Design review of a minibinder for the Syd protein

The target was the Syd protein (SUKH-2) from Ruminococcus, or possibly one domain of it.

Target sequence: MPYIEKLSHTGLYLNDTLDNESYAEWTPVLQDKPVDFAKAESILGFRVSEQIREYLSVYWFLPLDGHFDSEIGTIGVTLDMLVPDTDISELLAVNFNFEDTNYLNEHNWLKIGGCSIDGDDGWLVMADNETDKVLAVQPVDRKSVHLADSIEELLIKMEL

Starting binder sequence: MDIFKELVKEIKGMPYEEQKKIIKEFAEKYIEENKDKLKPSQIYEIKQEMLYYIGKLFYLKQQQ

This is the structural model for those sequences.
Amino acid sequence: MPYIEKLSHTGLYLNDTLDNESYAEWTPVLQDKPVDFAKAESILGFRVSEQIREYLSVYWFLPLDGHFDSEIGTIGVTLDMLVPDTDISELLAVNFNFEDTNYLNEHNWLKIGGCSIDGDDGWLVMADNETDKVLAVQPVDRKSVHLADSIEELLIKMEL
Amino acid sequence: MDIFKELVKEIKGMPYEEQKKIIKEFAEKYIEENKDKLKPSQIYEIKQEMLYYIGKLFYLKQQQ
């Protein structure tokens, strides 16, 4: 996955006491077991797309901050981490856990991070399970805007 | 508030699997003891902090 190799150059703060004061480089680590989406799909009520299955099944990775310029403004993105102890059903259903989400319930969108648009924070970064497109979403305002045609395209254009 | 800050100091030097178990059990206990006070968003944040520390421990284990 070429886009995952791009992520491997991001600095990571590590230390002897696990606080954020030491520098270390990290690289994504290949997953060693199949990921089971059955529980998540039962909660969601739909089958997770092949794009999302691939994205969540290949590598472990820490959170990644990046940015890019677009027609709608300067986008600052943080992608959610995926680590060995991640509960896939909690990861994929997070948008049901902490928002009043009637708008989100109308769509088969899966959260992969958060973003700002021209410094306006609080947008969810969501993959549309039906079209594979990546959207920035403000659920309370019922707003959605296009960020990328796929997760891979998003990752390629993010500058770290 | 970072509920794991003192815990991670106490488990320094332990094997990864033991550190991970302790962090998970601590988070579960804290959430259970405070469930009447915690909003769903606060529970989510605690779980994300837990996973972030476990993730850092995982990457420290990978480095040689």

Every structure and every effect reported here was computed by prediction, and none was measured.

The first candidate put tyrosine in place of the binder's Leu60, a third-helix residue that rested against target Leu14. Predicted binding was essentially unchanged, and the starting design remained the baseline. The tyrosine kept that contact and also reached target Leu18, so the position had room for a ring but seemed to gain little from it.

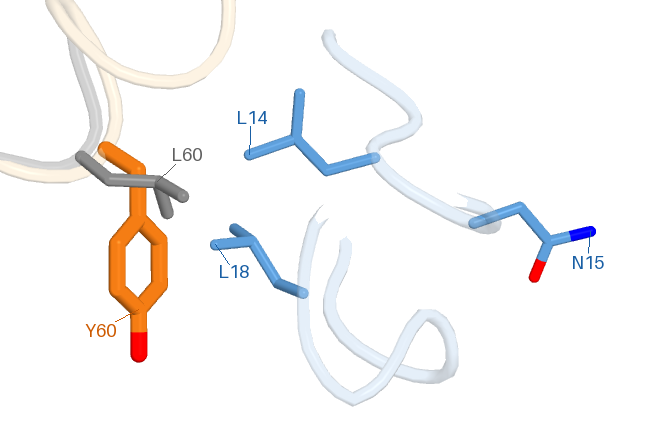
Tyrosine (orange) in place of binder Leu60 (gray), with target Leu14, Asn15 and Leu18 in blue. The close-ups each come from a single predicted structure, whose polar contacts are dashed; some don't hold up in repeat predictions, and the text doesn't count them.

Next came glutamine in place of Lys12, a binder loop residue that only grazed target Thr17. This candidate ranked about level with the baseline and was not kept. The glutamine lay against target Leu18 and hydrogen-bonded to its backbone, but such a bond may do little more than replace one to water.

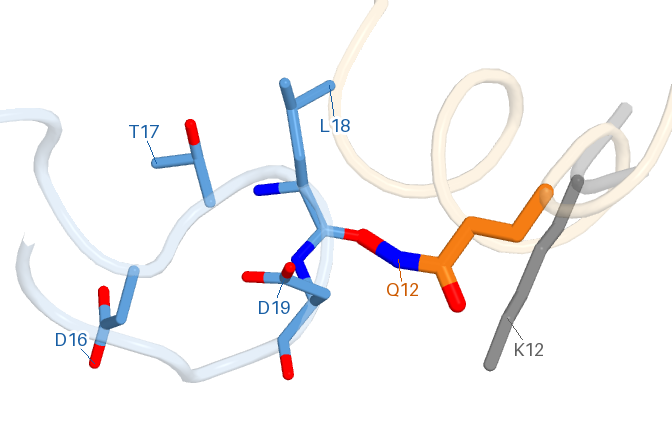
Glutamine in place of binder Lys12, beside target Asp16, Thr17, Leu18 and Asp19.

Another candidate had arginine in place of Gly55, in the binder's third helix, where there was only marginal contact with target Leu62 and Val83. Predicted binding was greatly reduced, and the substitution was dropped. The binder could no longer be placed on the target with confidence, so there were no reliable contacts to examine. A long, charged side chain probably could not fit against this hydrophobic surface.

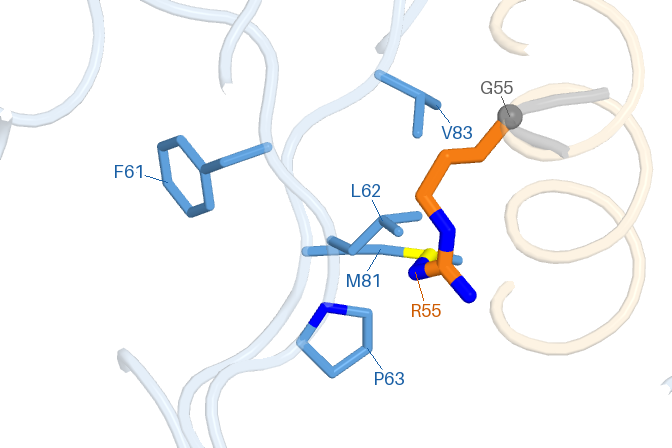
Arginine in place of binder Gly55, with target Phe61, Leu62, Pro63, Met81 and Val83.

Phenylalanine was then tried in place of binder Tyr52, whose ring lay on target Pro63 and Met81. The substitution was computed to be neutral, and the baseline stood. Phenylalanine touched the same residues, suggesting that the ring made the contact and the hydroxyl was dispensable.

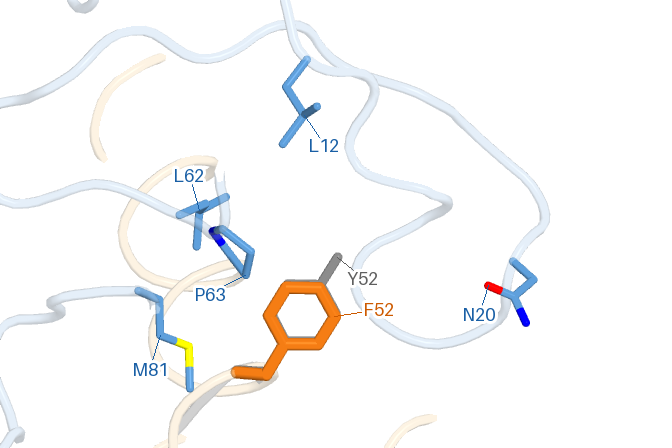
Phenylalanine in place of binder Tyr52, near target Leu62, Pro63 and Met81.

The next candidate put alanine in place of binder Gly55, the residue skirting target Leu62 and Val83. It ranked worse, though less severely than arginine, and glycine stayed. The new methyl group met target Val83, while binder Leu51 lost contact with that valine and binder Tyr59 with target Thr27. Both results suggest that the helix sat so close to the target here that even a small side chain disturbed its neighbors.

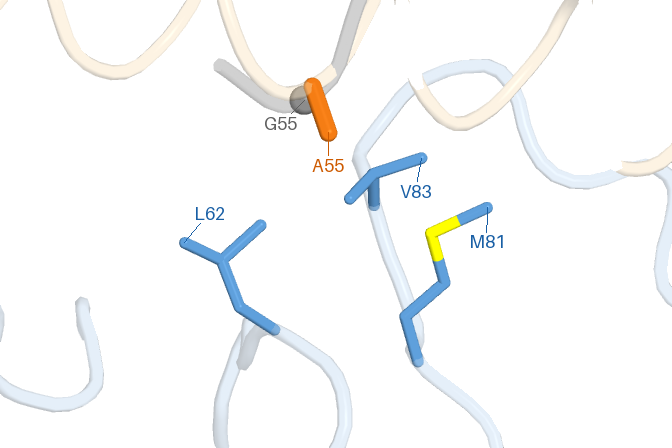
Alanine in place of binder Gly55, with target Leu62, Met81 and Val83.

One candidate combined two substitutions in the binder's third helix: tyrosine in place of Gln48, which hardly reached target Met81, and arginine in place of Lys56, which leaned on target Leu14. Predicted binding was improved, and this became the baseline. Tyr48 settled on target Met81, a natural partner for an aromatic ring. Arg56 kept target Leu14, added Leu18, and formed hydrogen bonds to Asn20 and the backbone of Thr17. Binder Ser41 also came to touch target Phe98. Either substitution could have supplied the gain.

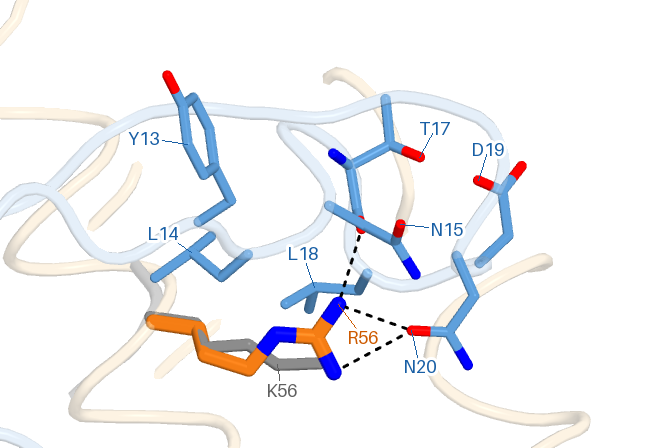
Arginine in place of binder Lys56, with target Leu14, Thr17, Leu18 and Asn20.

The following candidate had asparagine in place of binder Asp2, a loop residue with no lasting target contact, and phenylalanine in place of binder Tyr59. That tyrosine lay against target Trp26, Val29 and Leu62 and hydrogen-bonded to the backbone of Trp60. The pair was computed to be favorable, and both substitutions entered the baseline.

Asn2 still made no steady contact. Phe59 gave up the hydrogen bond but nestled among target Trp26, Pro28, Val29, Trp60, Phe61 and Leu62. Binder Arg56 picked up target Leu62 and binder Gln62 picked up target Val29, while binder Tyr44 and Leu51 lost target Phe98 and Met81, respectively. A ring without a hydroxyl probably fitted this hydrophobic pocket more closely, although a contribution from Asn2 could not be excluded.

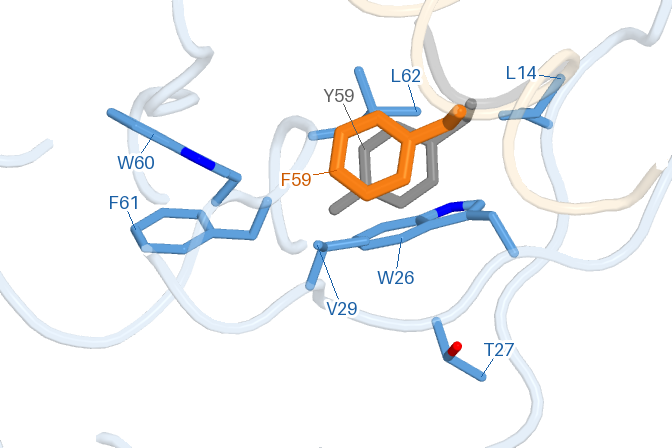
Phenylalanine in place of binder Tyr59, among target Trp26, Val29, Trp60, Phe61 and Leu62.

Lysine was then put back in place of binder Arg56, which touched target Leu18 and Leu62 and hydrogen-bonded to Asn20 and the Thr17 backbone. Predicted binding was about the same, so the baseline retained arginine. Lysine rested on target Thr17 and Leu62 without either hydrogen bond. Those bonds thus appeared inessential, hinting that Tyr48 mattered more in the earlier pair, though it was never tested alone.

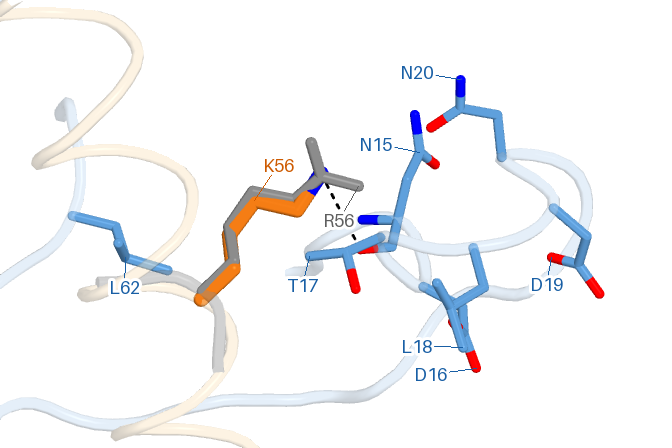
Lysine in place of binder Arg56, near target Thr17, Leu18, Asn20 and Leu62.

A related candidate again had lysine in place of binder Arg56, at the target's Thr17 to Asn20 loop, along with leucine in place of binder Met50, a third-helix residue with no steady target contact. It ranked neither better nor worse, and the baseline was kept. Leu50 stayed clear of the target. This time the lysine touched target Leu14 and Leu62 and hydrogen-bonded to Thr17, and binder Tyr44 and Leu51 regained their lost contacts. Lysine apparently had several comparable ways to lie here.

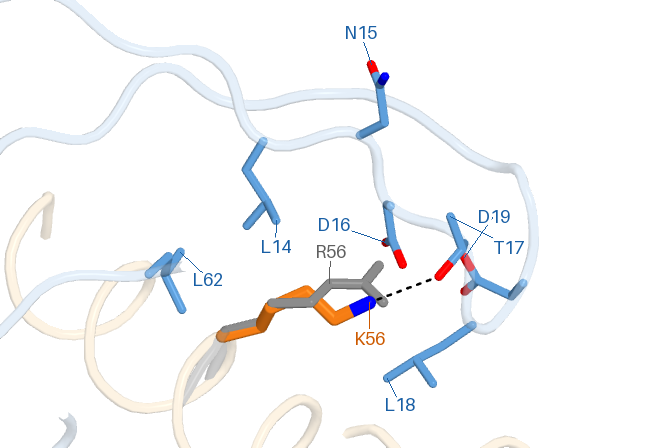
Lysine in place of binder Arg56, with target Leu14, Thr17, Leu18 and Leu62.

The next pair was leucine in place of binder Val8, which met target Leu18 from the first helix, and tyrosine in place of binder Phe59, in the pocket around target Trp26. Together they were expected to hurt, and neither was kept. Leu8 made no steady contact. Tyr59 hydrogen-bonded to the backbone of target Thr27, Val29 and Trp60 but no longer packed against Pro28, Trp60 or Phe61, and binder Gln62 lost target Val29. The hydrogen bonds may have been a poor trade for hydrophobic contact, but Leu8 could also have been responsible.

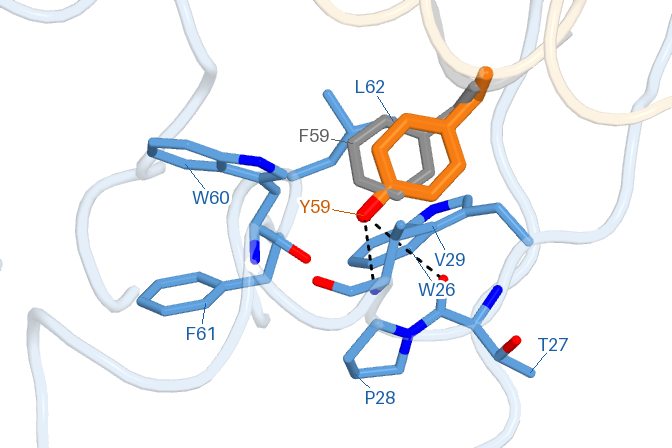
Tyrosine in place of binder Phe59, with target Trp26, Thr27, Pro28, Val29, Trp60 and Phe61.

Another candidate placed valine at binder Arg56, which bonded to the target's Thr17 and Asn20, and alanine in place of the pocket residue, binder Phe59. Predicted binding was reduced, leaving the baseline as it was. Val56 reached only target Leu14, while Ala59 merely brushed target Leu14, Trp26 and Leu62. Binder Leu60 switched from target Leu14 to Leu18. Emptying the pocket was a likely cost, though it could not be separated from shortening residue 56.

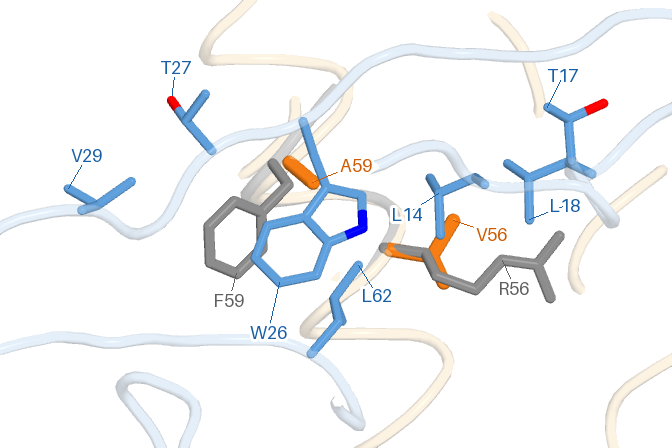
Alanine in place of binder Phe59 and valine in place of binder Arg56, with target Leu14, Leu18, Trp26, Val29 and Leu62.

Histidine in place of binder Gln19, a second-helix residue at the fringe of target Leu18, was next paired with leucine in place of binder Phe59 in the pocket. The combination was computed to be unfavorable and was set aside. His19 had no steady target contact. Leu59 kept all the pocket contacts except target Pro28, and binder Gln62 lost target Val29. A branched side chain may have filled the site less well than a flat ring, although the histidine's effect was not isolated.

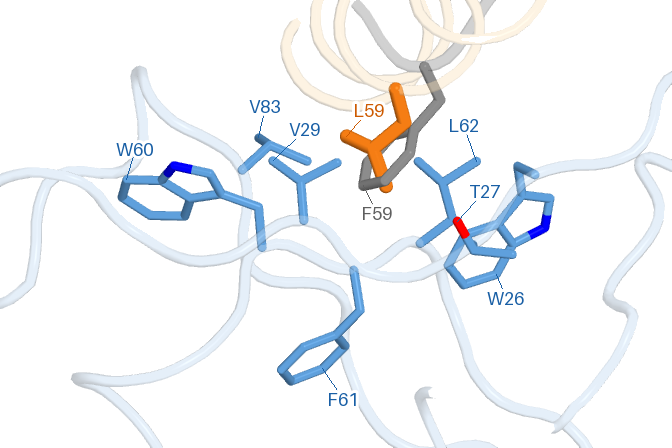
Leucine in place of binder Phe59, among target Trp26, Val29, Trp60, Phe61 and Leu62.

A further candidate had lysine in place of binder Leu51, which lay on target Val83, Asp85 and Thr86, and asparagine in place of binder Phe59 in the pocket. It ranked far worse and was discarded. The binder shifted on the target. Lys51 touched target Met81 and Val83, while Asn59 was left with target Trp26 and a hydrogen bond to the Thr27 backbone. Binder Lys24 and Leu60 stopped packing against target Asp85 and Leu14, respectively. Making two hydrophobic contact residues polar at once probably loosened the helix, with the share of each unknown.

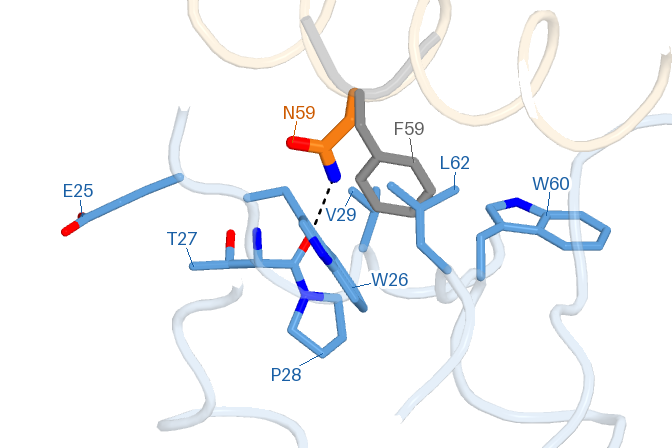
Asparagine in place of binder Phe59, with target Trp26, Thr27, Pro28, Val29 and Trp60.

Tyrosine was then tried in place of Leu57, which touched target Leu18 from the binder's third helix. This substitution was expected to hurt greatly, so leucine stayed. Tyr57 made no steady target contact, and binder Lys24 no longer packed against target Asp85. Binder Tyr48 gained a hydrogen bond to the target's Met81 backbone, and binder Phe59 reached target Val83. These changes hardly explain so large a loss; the bulky ring may have disturbed the packing of the binder's own helices.

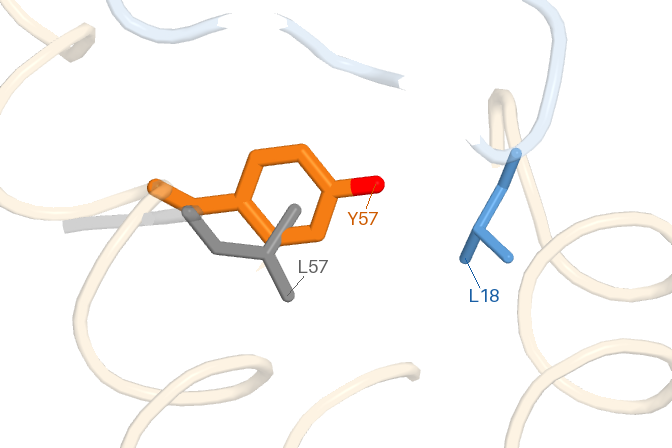
Tyrosine in place of binder Leu57, beside target Leu18.

The next substitution was leucine in place of Ile54, a third-helix binder residue that by then only grazed target Asp85. Predicted binding was improved, and the candidate became the baseline. Leu54 lay against that aspartate, and binder Leu51 recovered target Met81. Leucine branches farther from the backbone than isoleucine and generally suits helices better, so it may have seated this stretch more snugly.

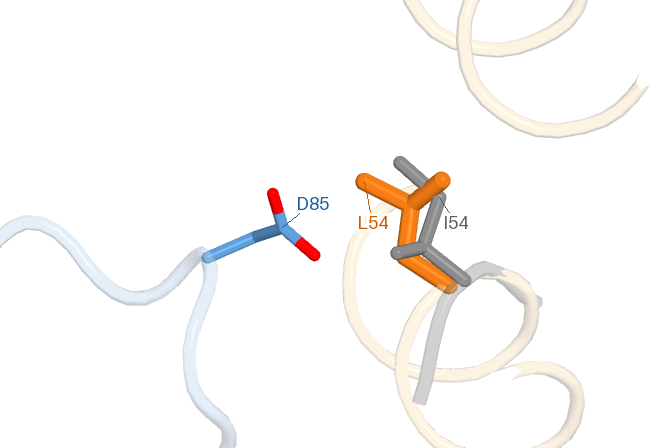
Leucine in place of binder Ile54, beside target Asp85.

Alanine in place of binder Leu54, on target Asp85, was then combined with leucine in place of binder Gln62, which touched target Val29 from the end of the third helix. The candidate ranked worse, and the baseline stood. Binder Leu62 kept the Val29 contact, but Ala54 had no steady partner. Binder Lys24 lost its salt bridge to target Asp85, and binder Leu51 lost target Met81. This pattern pointed to the smaller residue 54, without clearing the other substitution.

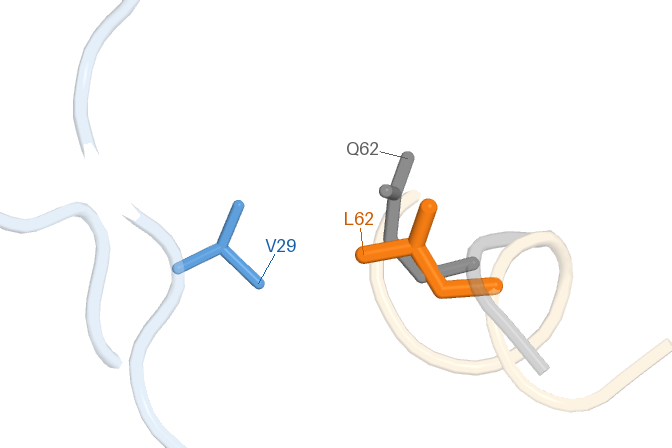
Leucine in place of binder Gln62, beside target Val29.

The best design was therefore the baseline carrying Asn2, Tyr48, Leu54, Arg56 and Phe59. It ranked far better than the starting design, and its interface was predicted with confidence.

Final binder sequence: MNIFKELVKEIKGMPYEEQKKIIKEFAEKYIEENKDKLKPSQIYEIKYEMLYYLGRLFFLKQQQ

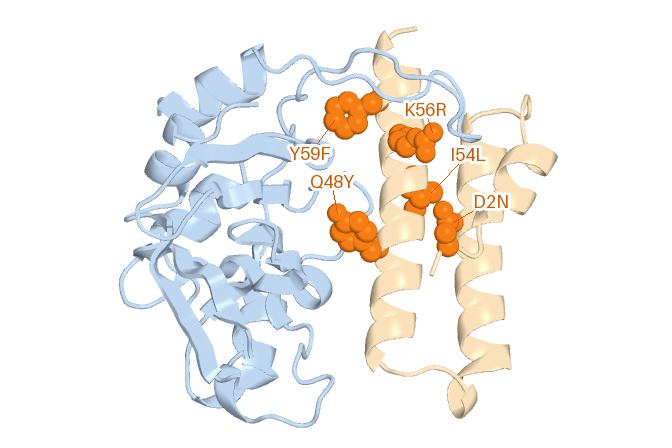
The final complex, with the target in pale blue, the binder in pale orange and the side chains that differ from the start as orange spheres.

Overall, the predictions favored a closely seated, largely hydrophobic face on the binder's third helix. Binder Phe59 filled the pocket of target Trp26, Pro28, Val29, Trp60, Phe61 and Leu62, with binder Phe58 alongside on target Val29, Trp60 and Pro84. Every candidate that replaced Phe59 ranked worse, though each had a second substitution. Binder Tyr48, Leu51 and Tyr52 covered target Met81, and either tyrosine or phenylalanine served at 52. Single substitutions gave the clearest preferences: glycine at binder position 55, leucine over isoleucine at 54, and leucine over tyrosine at 57.

Around that face, the modelled interface had salt bridges from binder Lys20 and Lys24 to target Asp85, and from binder Lys47 to target Glu90, though these lysines were never varied. Arginine and lysine served equally at binder position 56, and positions 12 and 60 tolerated the substitutions tried. The predictions argued against adding a side chain at 55 or a bulky ring at 57 and, less directly, against shrinking 54 or 59 or making 51 and 59 polar. Additional hydrogen bonds alone were no reliable sign of better predicted binding.